The target was the bacterial small ribosomal subunit protein bS20.

Target sequence: MANSKSAKKRIRQNRRRQERNRNQRSRLKTAIKDVGAAEDGEAAEQAFRRASSLLDRFSRRGLLHRNKAARKKAQLAKLVQEKGGDA

Starting minibinder: PSIEEYLKEFSPEEREEVEKLFEKNPDMSEKEKRAVIGFVRNVRSMIKNYPGKAPKARELLKEAIESKEAREELYDKFVEVMLED

Here is the predicted structure of the unmutated complex.
Amino acid sequence: MANSKSAKKRIRQNRRRQERNRNQRSRLKTAIKDVGAAEDGEAAEQAFRRASSLLDRFSRRGLLHRNKAARKKAQLAKLVQEKGGDA
Amino acid sequence: PSIEEYLKEFSPEEREEVEKLFEKNPDMSEKEKRAVIGFVRNVRSMIKNYPGKAPKARELLKEAIESKEAREELYDKFVEVMLED
């Protein structure tokens, strides 16, 4: 049976991990909003690079299947292209 | 591009609806009008390129034209539809 100190440590570590994941999910949503709100291709490209990096990170951490990450990146790249960006 | 140039991309029906929205909100700045047009363009792109998302995307378009949601809330919904499979 794990002692009370060891159980408390696991709870704190889980809360910190969950908070980090929530923060990164919020950053992903913001980056996607920025692609959508971009008025030109350069702004769209910058936001796309941030969103793509976060999607790759989520995939590496097992928070998002790699096939889903690839599809989301393709959707965003198409939107960037329609705004005159290179993606 | 000018607001008029952007509006030429829309169907006659969609252009009429957007113009009615602008008429109902005469204090809307050029920046706000561009933001509305930009959102409509994003949703039209989703309908064009991803037919499986079209029903939810059309709901977003209706909500934007009817001014039922704040812009930030509309973008939250757009992102959720984008992230769906």

All structures and effects on binding described here were computed, and none has been tested by experiment.

## Mutant 1

E80P, M82W and E84Q altered the binder's C-terminal end. E80 had formed a salt bridge with target K29, M82 had rested against target Q75 and L76, and the E84 backbone had hydrogen-bonded to target K72. The predicted effect was strongly negative, leaving the starting design as the current lead. No reliable complex emerged; proline may have distorted helix 5, or tryptophan crowded the interface.

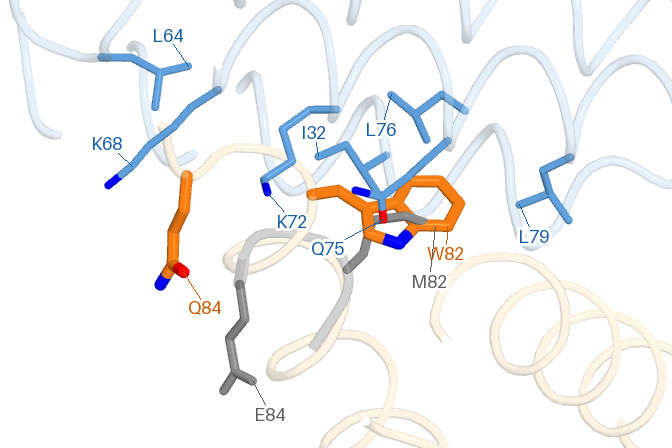
M82W and E84Q overlaid on the earlier pose, with old side chains gray, new ones orange, and target residues, including K72, Q75 and L76, blue. Dashes in these pictures mark polar contacts in a single prediction; some don't hold up in repeat predictions, and the text doesn't count them.

## Mutant 2

Y75W and D76L changed helix 5, where Y75 had covered target K33, G36 and A37 and hydrogen-bonded to the G36 backbone, while D76 paired with K33. The calculation heavily disfavored this mutant and could not place it confidently. Extra bulk and lost polar contacts were both plausible causes.

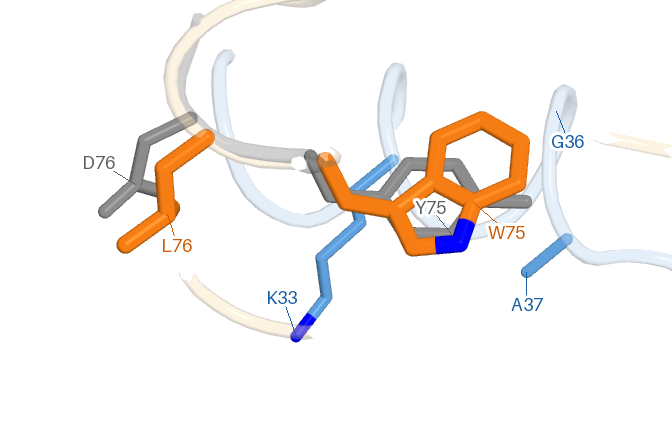
Y75W and D76L beside target K33, G36 and A37.

## Mutant 3

R41Q and N42D in helix 3 came with K53E in helix 4. R41 had grazed target E82, and K53 had hydrogen-bonded to target Q75. N42 had sat against target G36 and L79, hydrogen-bonding to the G36 backbone and target K83. This mutant ranked far worse. Its pose was uncertain, but a more negative helix 3 may have repelled E82.

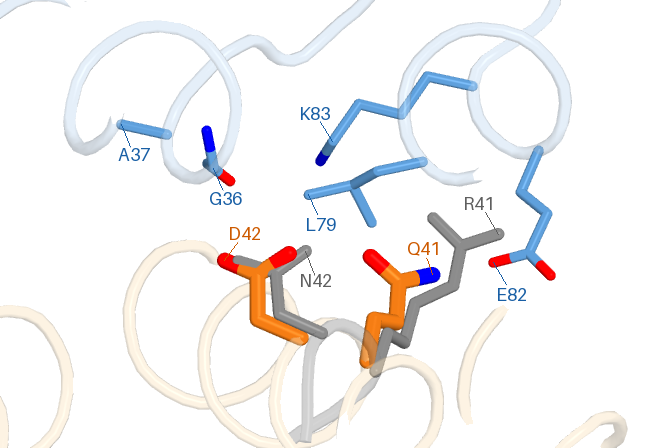
N42D and R41Q overlaid on the earlier pose, near target G36, E82 and K83.

## Mutant 4

V79T and E80M replaced a valine nestled among target K29, I32 and K33, and the glutamate paired with K29. A much weaker binder was expected, with no dependable pose. Threonine is about valine's size but would probably pay a price for burying its hydroxyl, and methionine cannot form a salt bridge.

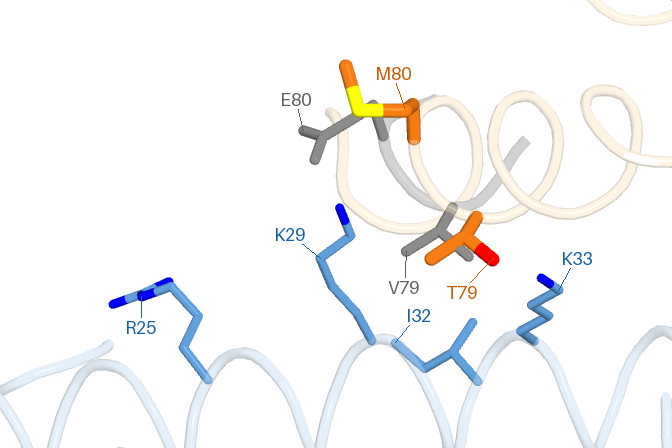
V79T and E80M with target K29, I32 and K33.

## Mutant 5

E72H, Y75D and E84K came next. E72 had brushed target K33, Y75 had covered the patch around target G36, and the E84 backbone had bonded to target K72. The mutant ranked worse. D75 touched only K33, while K84 kept the backbone bond. New salt bridges from binder R34 and K48 to target E39 and E82 apparently did not offset the loss of the tyrosine's contacts and of binder L83's packing against K72.

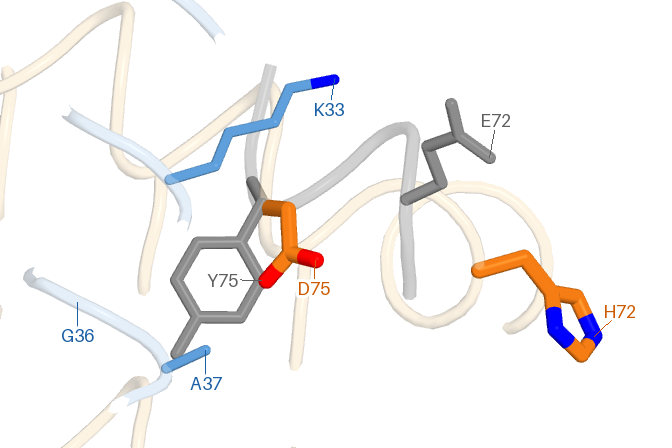
Y75D and E72H near target K33, G36 and A37.

## Mutant 6

N42R, L83R and E84D changed the asparagine facing target G36, the leucine lying against target I32 and K72, and the following loop residue, whose backbone bonded to K72. By the model, binding became far less likely. No clear arrangement was found, perhaps because both arginines faced a lysine-rich surface.

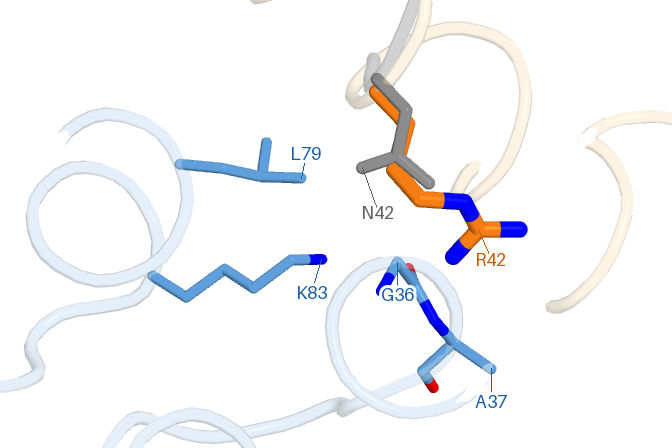
N42R overlaid on the earlier pose, by target G36, L79 and K83.

## Mutant 7

N42Y and L83I again altered the contacts with target G36 and I32, respectively. The predicted effect was sharply negative, and the geometry unresolved. Tyrosine may have been too large where the helices approached closely, and β-branched isoleucine may have suited the end of helix 5 poorly.

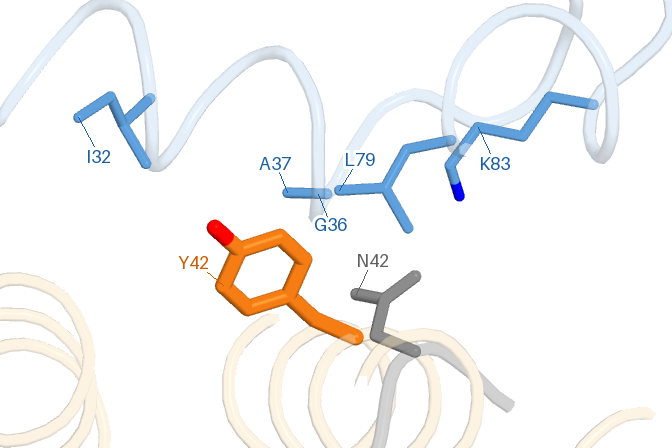
N42Y among target I32, G36, L79 and K83.

## Mutant 8

N42L, S45K and K53Y each replaced a hydrogen-bonding residue: N42 had bonded to target G36 and K83, S45 to target E82, and K53 to target Q75. The mutant ranked far worse. L42 leaned on target L79 and E82, K45 merely packed against E82, and Y53 found no lasting partner. Binder N49 also lost its bond to E82, suggesting that packing could not replace this polar network.

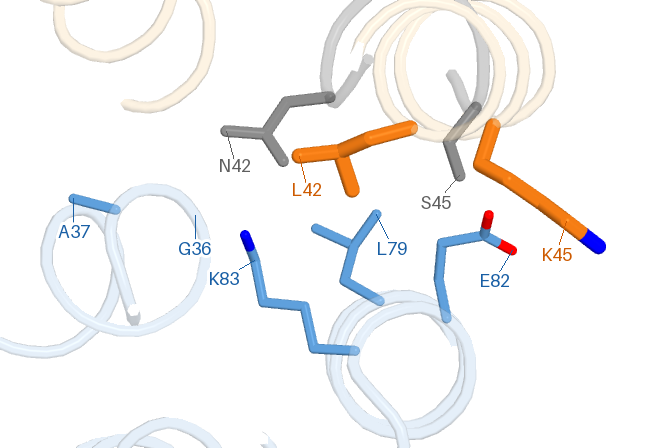
N42L and S45K facing target L79, E82 and K83.

## Mutant 9

E80D shortened the partner of target K29, and E84R reversed the charge of the residue whose backbone held target K72. The pair was strongly disfavored by the calculation. No trustworthy pose resulted; aspartate may have fallen short, or nearby target lysines repelled the arginine.

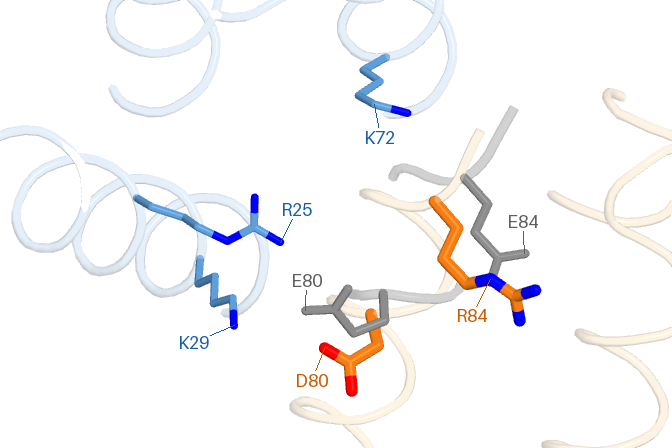
E84R and E80D with target R25, K29 and K72.

## Mutant 10

L83I and E84D were conservative mutations at residues whose backbones had bonded to target K72, with L83 also touching target I32. This was expected to be a far weaker binder. It could not be positioned reliably, so contacts did not explain the size of the effect.

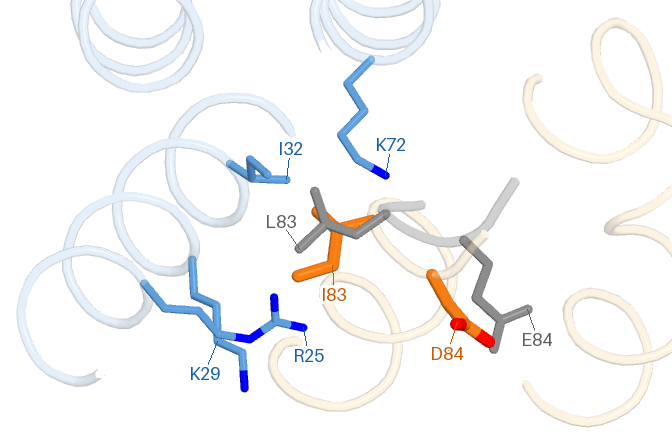
L83I and E84D near target I32 and K72.

## Mutant 11

N42D, S45E and L83I changed residues that had met target G36, E82 and I32, respectively. The model made binding much less likely and gave no convincing complex. Added carboxylates near E82 were a plausible cause, as was isoleucine 83, shared with mutants 7 and 10.

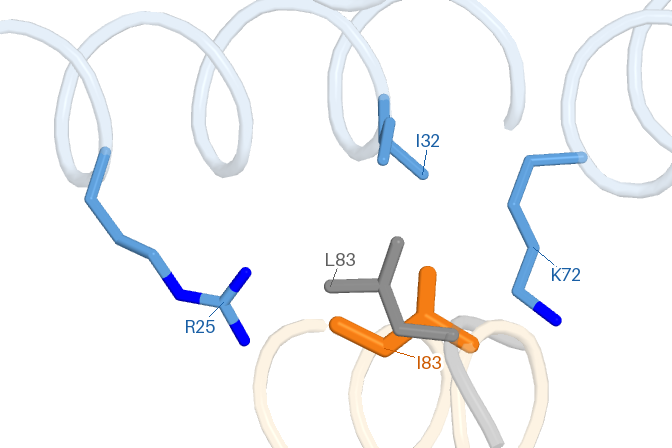
L83I overlaid on the earlier pose, with target R25, I32 and K72.

## Mutant 12

F78Q and E80M removed a helix 5 ring that had skimmed target L79, and the salt bridge to target K29. The mutant ranked far worse, with no settled pose. The phenylalanine may have supported the binder's own fold, though E80M could equally have been responsible.

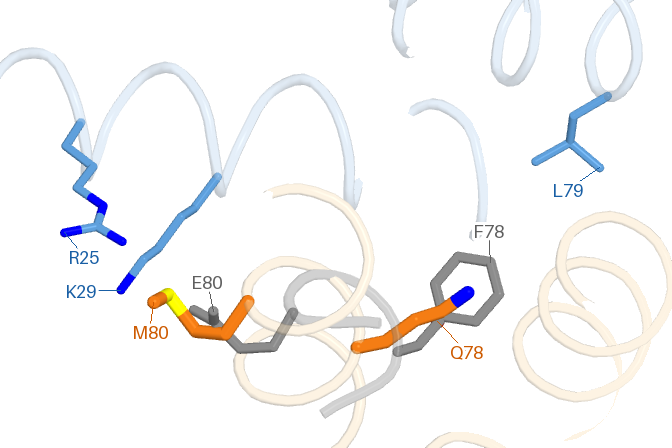
E80M and F78Q beside target R25, K29 and L79.

## Mutant 13

N42S and Y75E shrank the residues that had hydrogen-bonded to the backbone of target G36. The predicted effect was positive, and this became the current lead.

S42 kept the asparagine's contacts with target G36, L79 and K83, while E75 touched only target K33. Helix 3 gained hydrogen bonds from the G38 backbone to target K83, between the backbones of F39 and target G36, and from R41 to the backbone of target E82. Binder M82 and L83 lost some packing. Glycine leaves the target's main chain exposed, so the small serine probably let helix 3 settle closer, although neither mutation was tested alone.

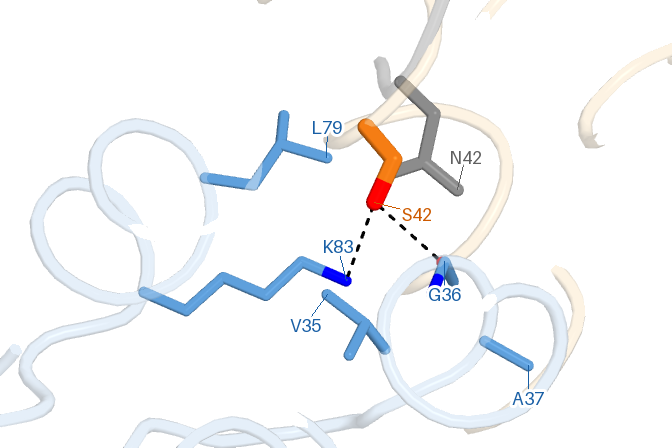
N42S against target G36, L79 and K83.

## Mutant 14

Y50G and F78H were made in the new lead, where loop residue Y50 lay against target Q75 and F78 against target I32 and G36. The calculation strongly disfavored them, leaving the binding mode undefined. Glycine may have loosened the loop, and histidine was probably too polar for that patch.

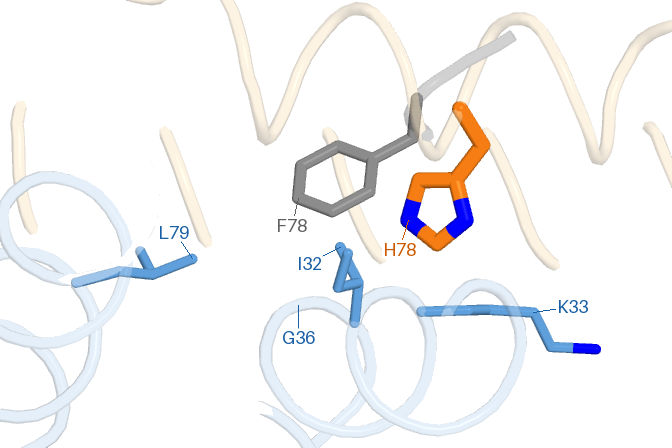
F78H near target I32, G36 and L79.

## Mutant 15

A35S and F39M in helix 3 were combined with E73V in helix 5. A35 had lightly touched target A37, F39 had shared a main-chain hydrogen bond with target G36, and E73 had lacked a regular target partner. The mutant was expected to be a stronger binder and became the current lead.

M39 kept the backbone bond and added packing against G36 and A37, while S35 and V73 gained no contacts. Binder F78 gained packing against target L79, though losses included the salt bridge from D76 to target K33. Flexible methionine may have fitted this shallow surface better than a rigid ring, but its contribution was not isolated.

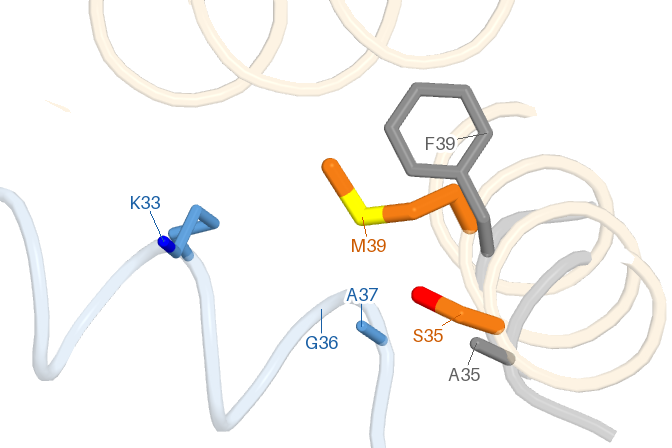
F39M and A35S by target K33, G36 and A37.

## Mutant 16

Y50Q replaced the ring resting on target Q75, while E69D and A70G changed residues with no persistent target contact. The predicted effect was essentially neutral, and the current lead was kept. Q50 still lay against Q75 and added a hydrogen bond to its backbone, perhaps compensating for the ring.

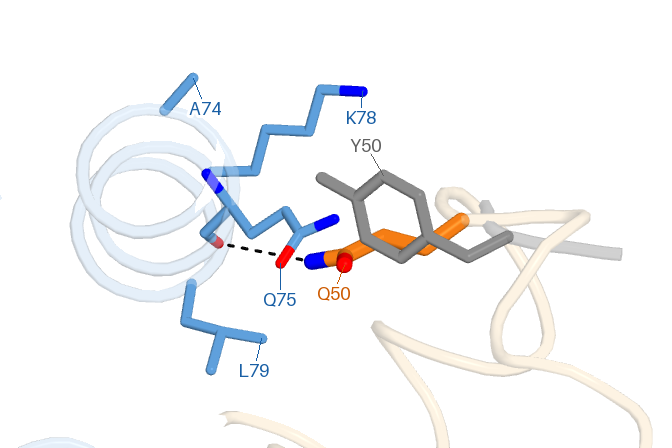
Y50Q with target A74, Q75, K78 and L79.

## Mutant 17

K48S and N49D altered helix 3 residues that had held target E82, by a salt bridge and a hydrogen bond respectively. Binding was far less likely, by the model, and no credible pose remained. Removing a positive charge and adding a negative one probably turned attraction to E82 into repulsion.

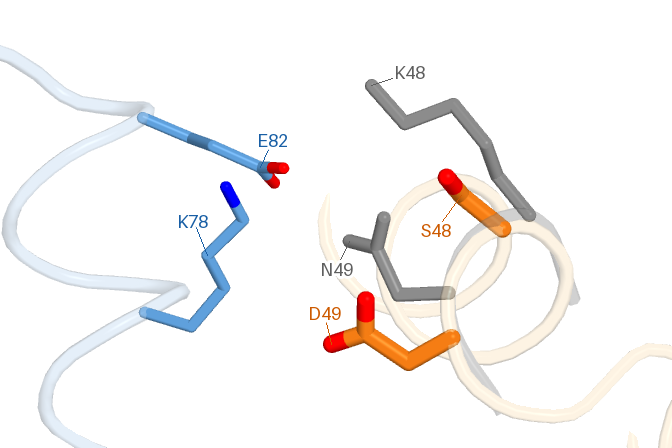
N49D and K48S overlaid on the earlier pose, near target K78 and E82.

## The final design

The best design was mutant 15, carrying A35S, F39M, N42S, E73V and Y75E. It ranked far better than the start and had a confidently predicted interface.

Final sequence: PSIEEYLKEFSPEEREEVEKLFEKNPDMSEKEKRSVIGMVRSVRSMIKNYPGKAPKARELLKEAIESKEAREVLEDKFVEVMLED

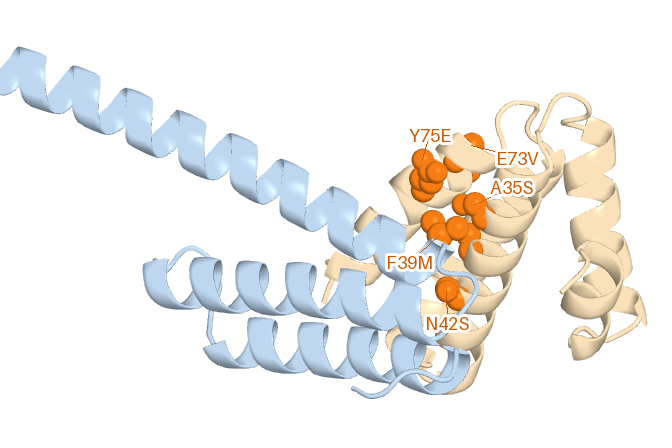
The final complex, with the target pale blue, the binder pale orange and side chains that differ from the start as orange spheres.

## What the target wanted

The predictions favored a close fit of binder helix 3 against target G36 and A37, with a small hydrogen-bonding residue at 42 and a flexible nonpolar one at 39. Target E82 was well served by binder S45, K48 and N49, and target E39 by binder R34. In helix 5, hydrophobic F78, V79, M82 and L83 surrounded target I32, while the binder's terminal D85 paired with target K68 and R71. Binder position 50 accepted tyrosine or glutamine, and 75 accepted glutamate when accompanied by S42.

The calculations disfavored mutants with bulky residues at 42, acids at 42, 45 or 49, polar replacements in the hydrophobic cluster, or any tested substitution of E80 or L83. Because mutations always came in groups, these preferences at single positions remained inferences.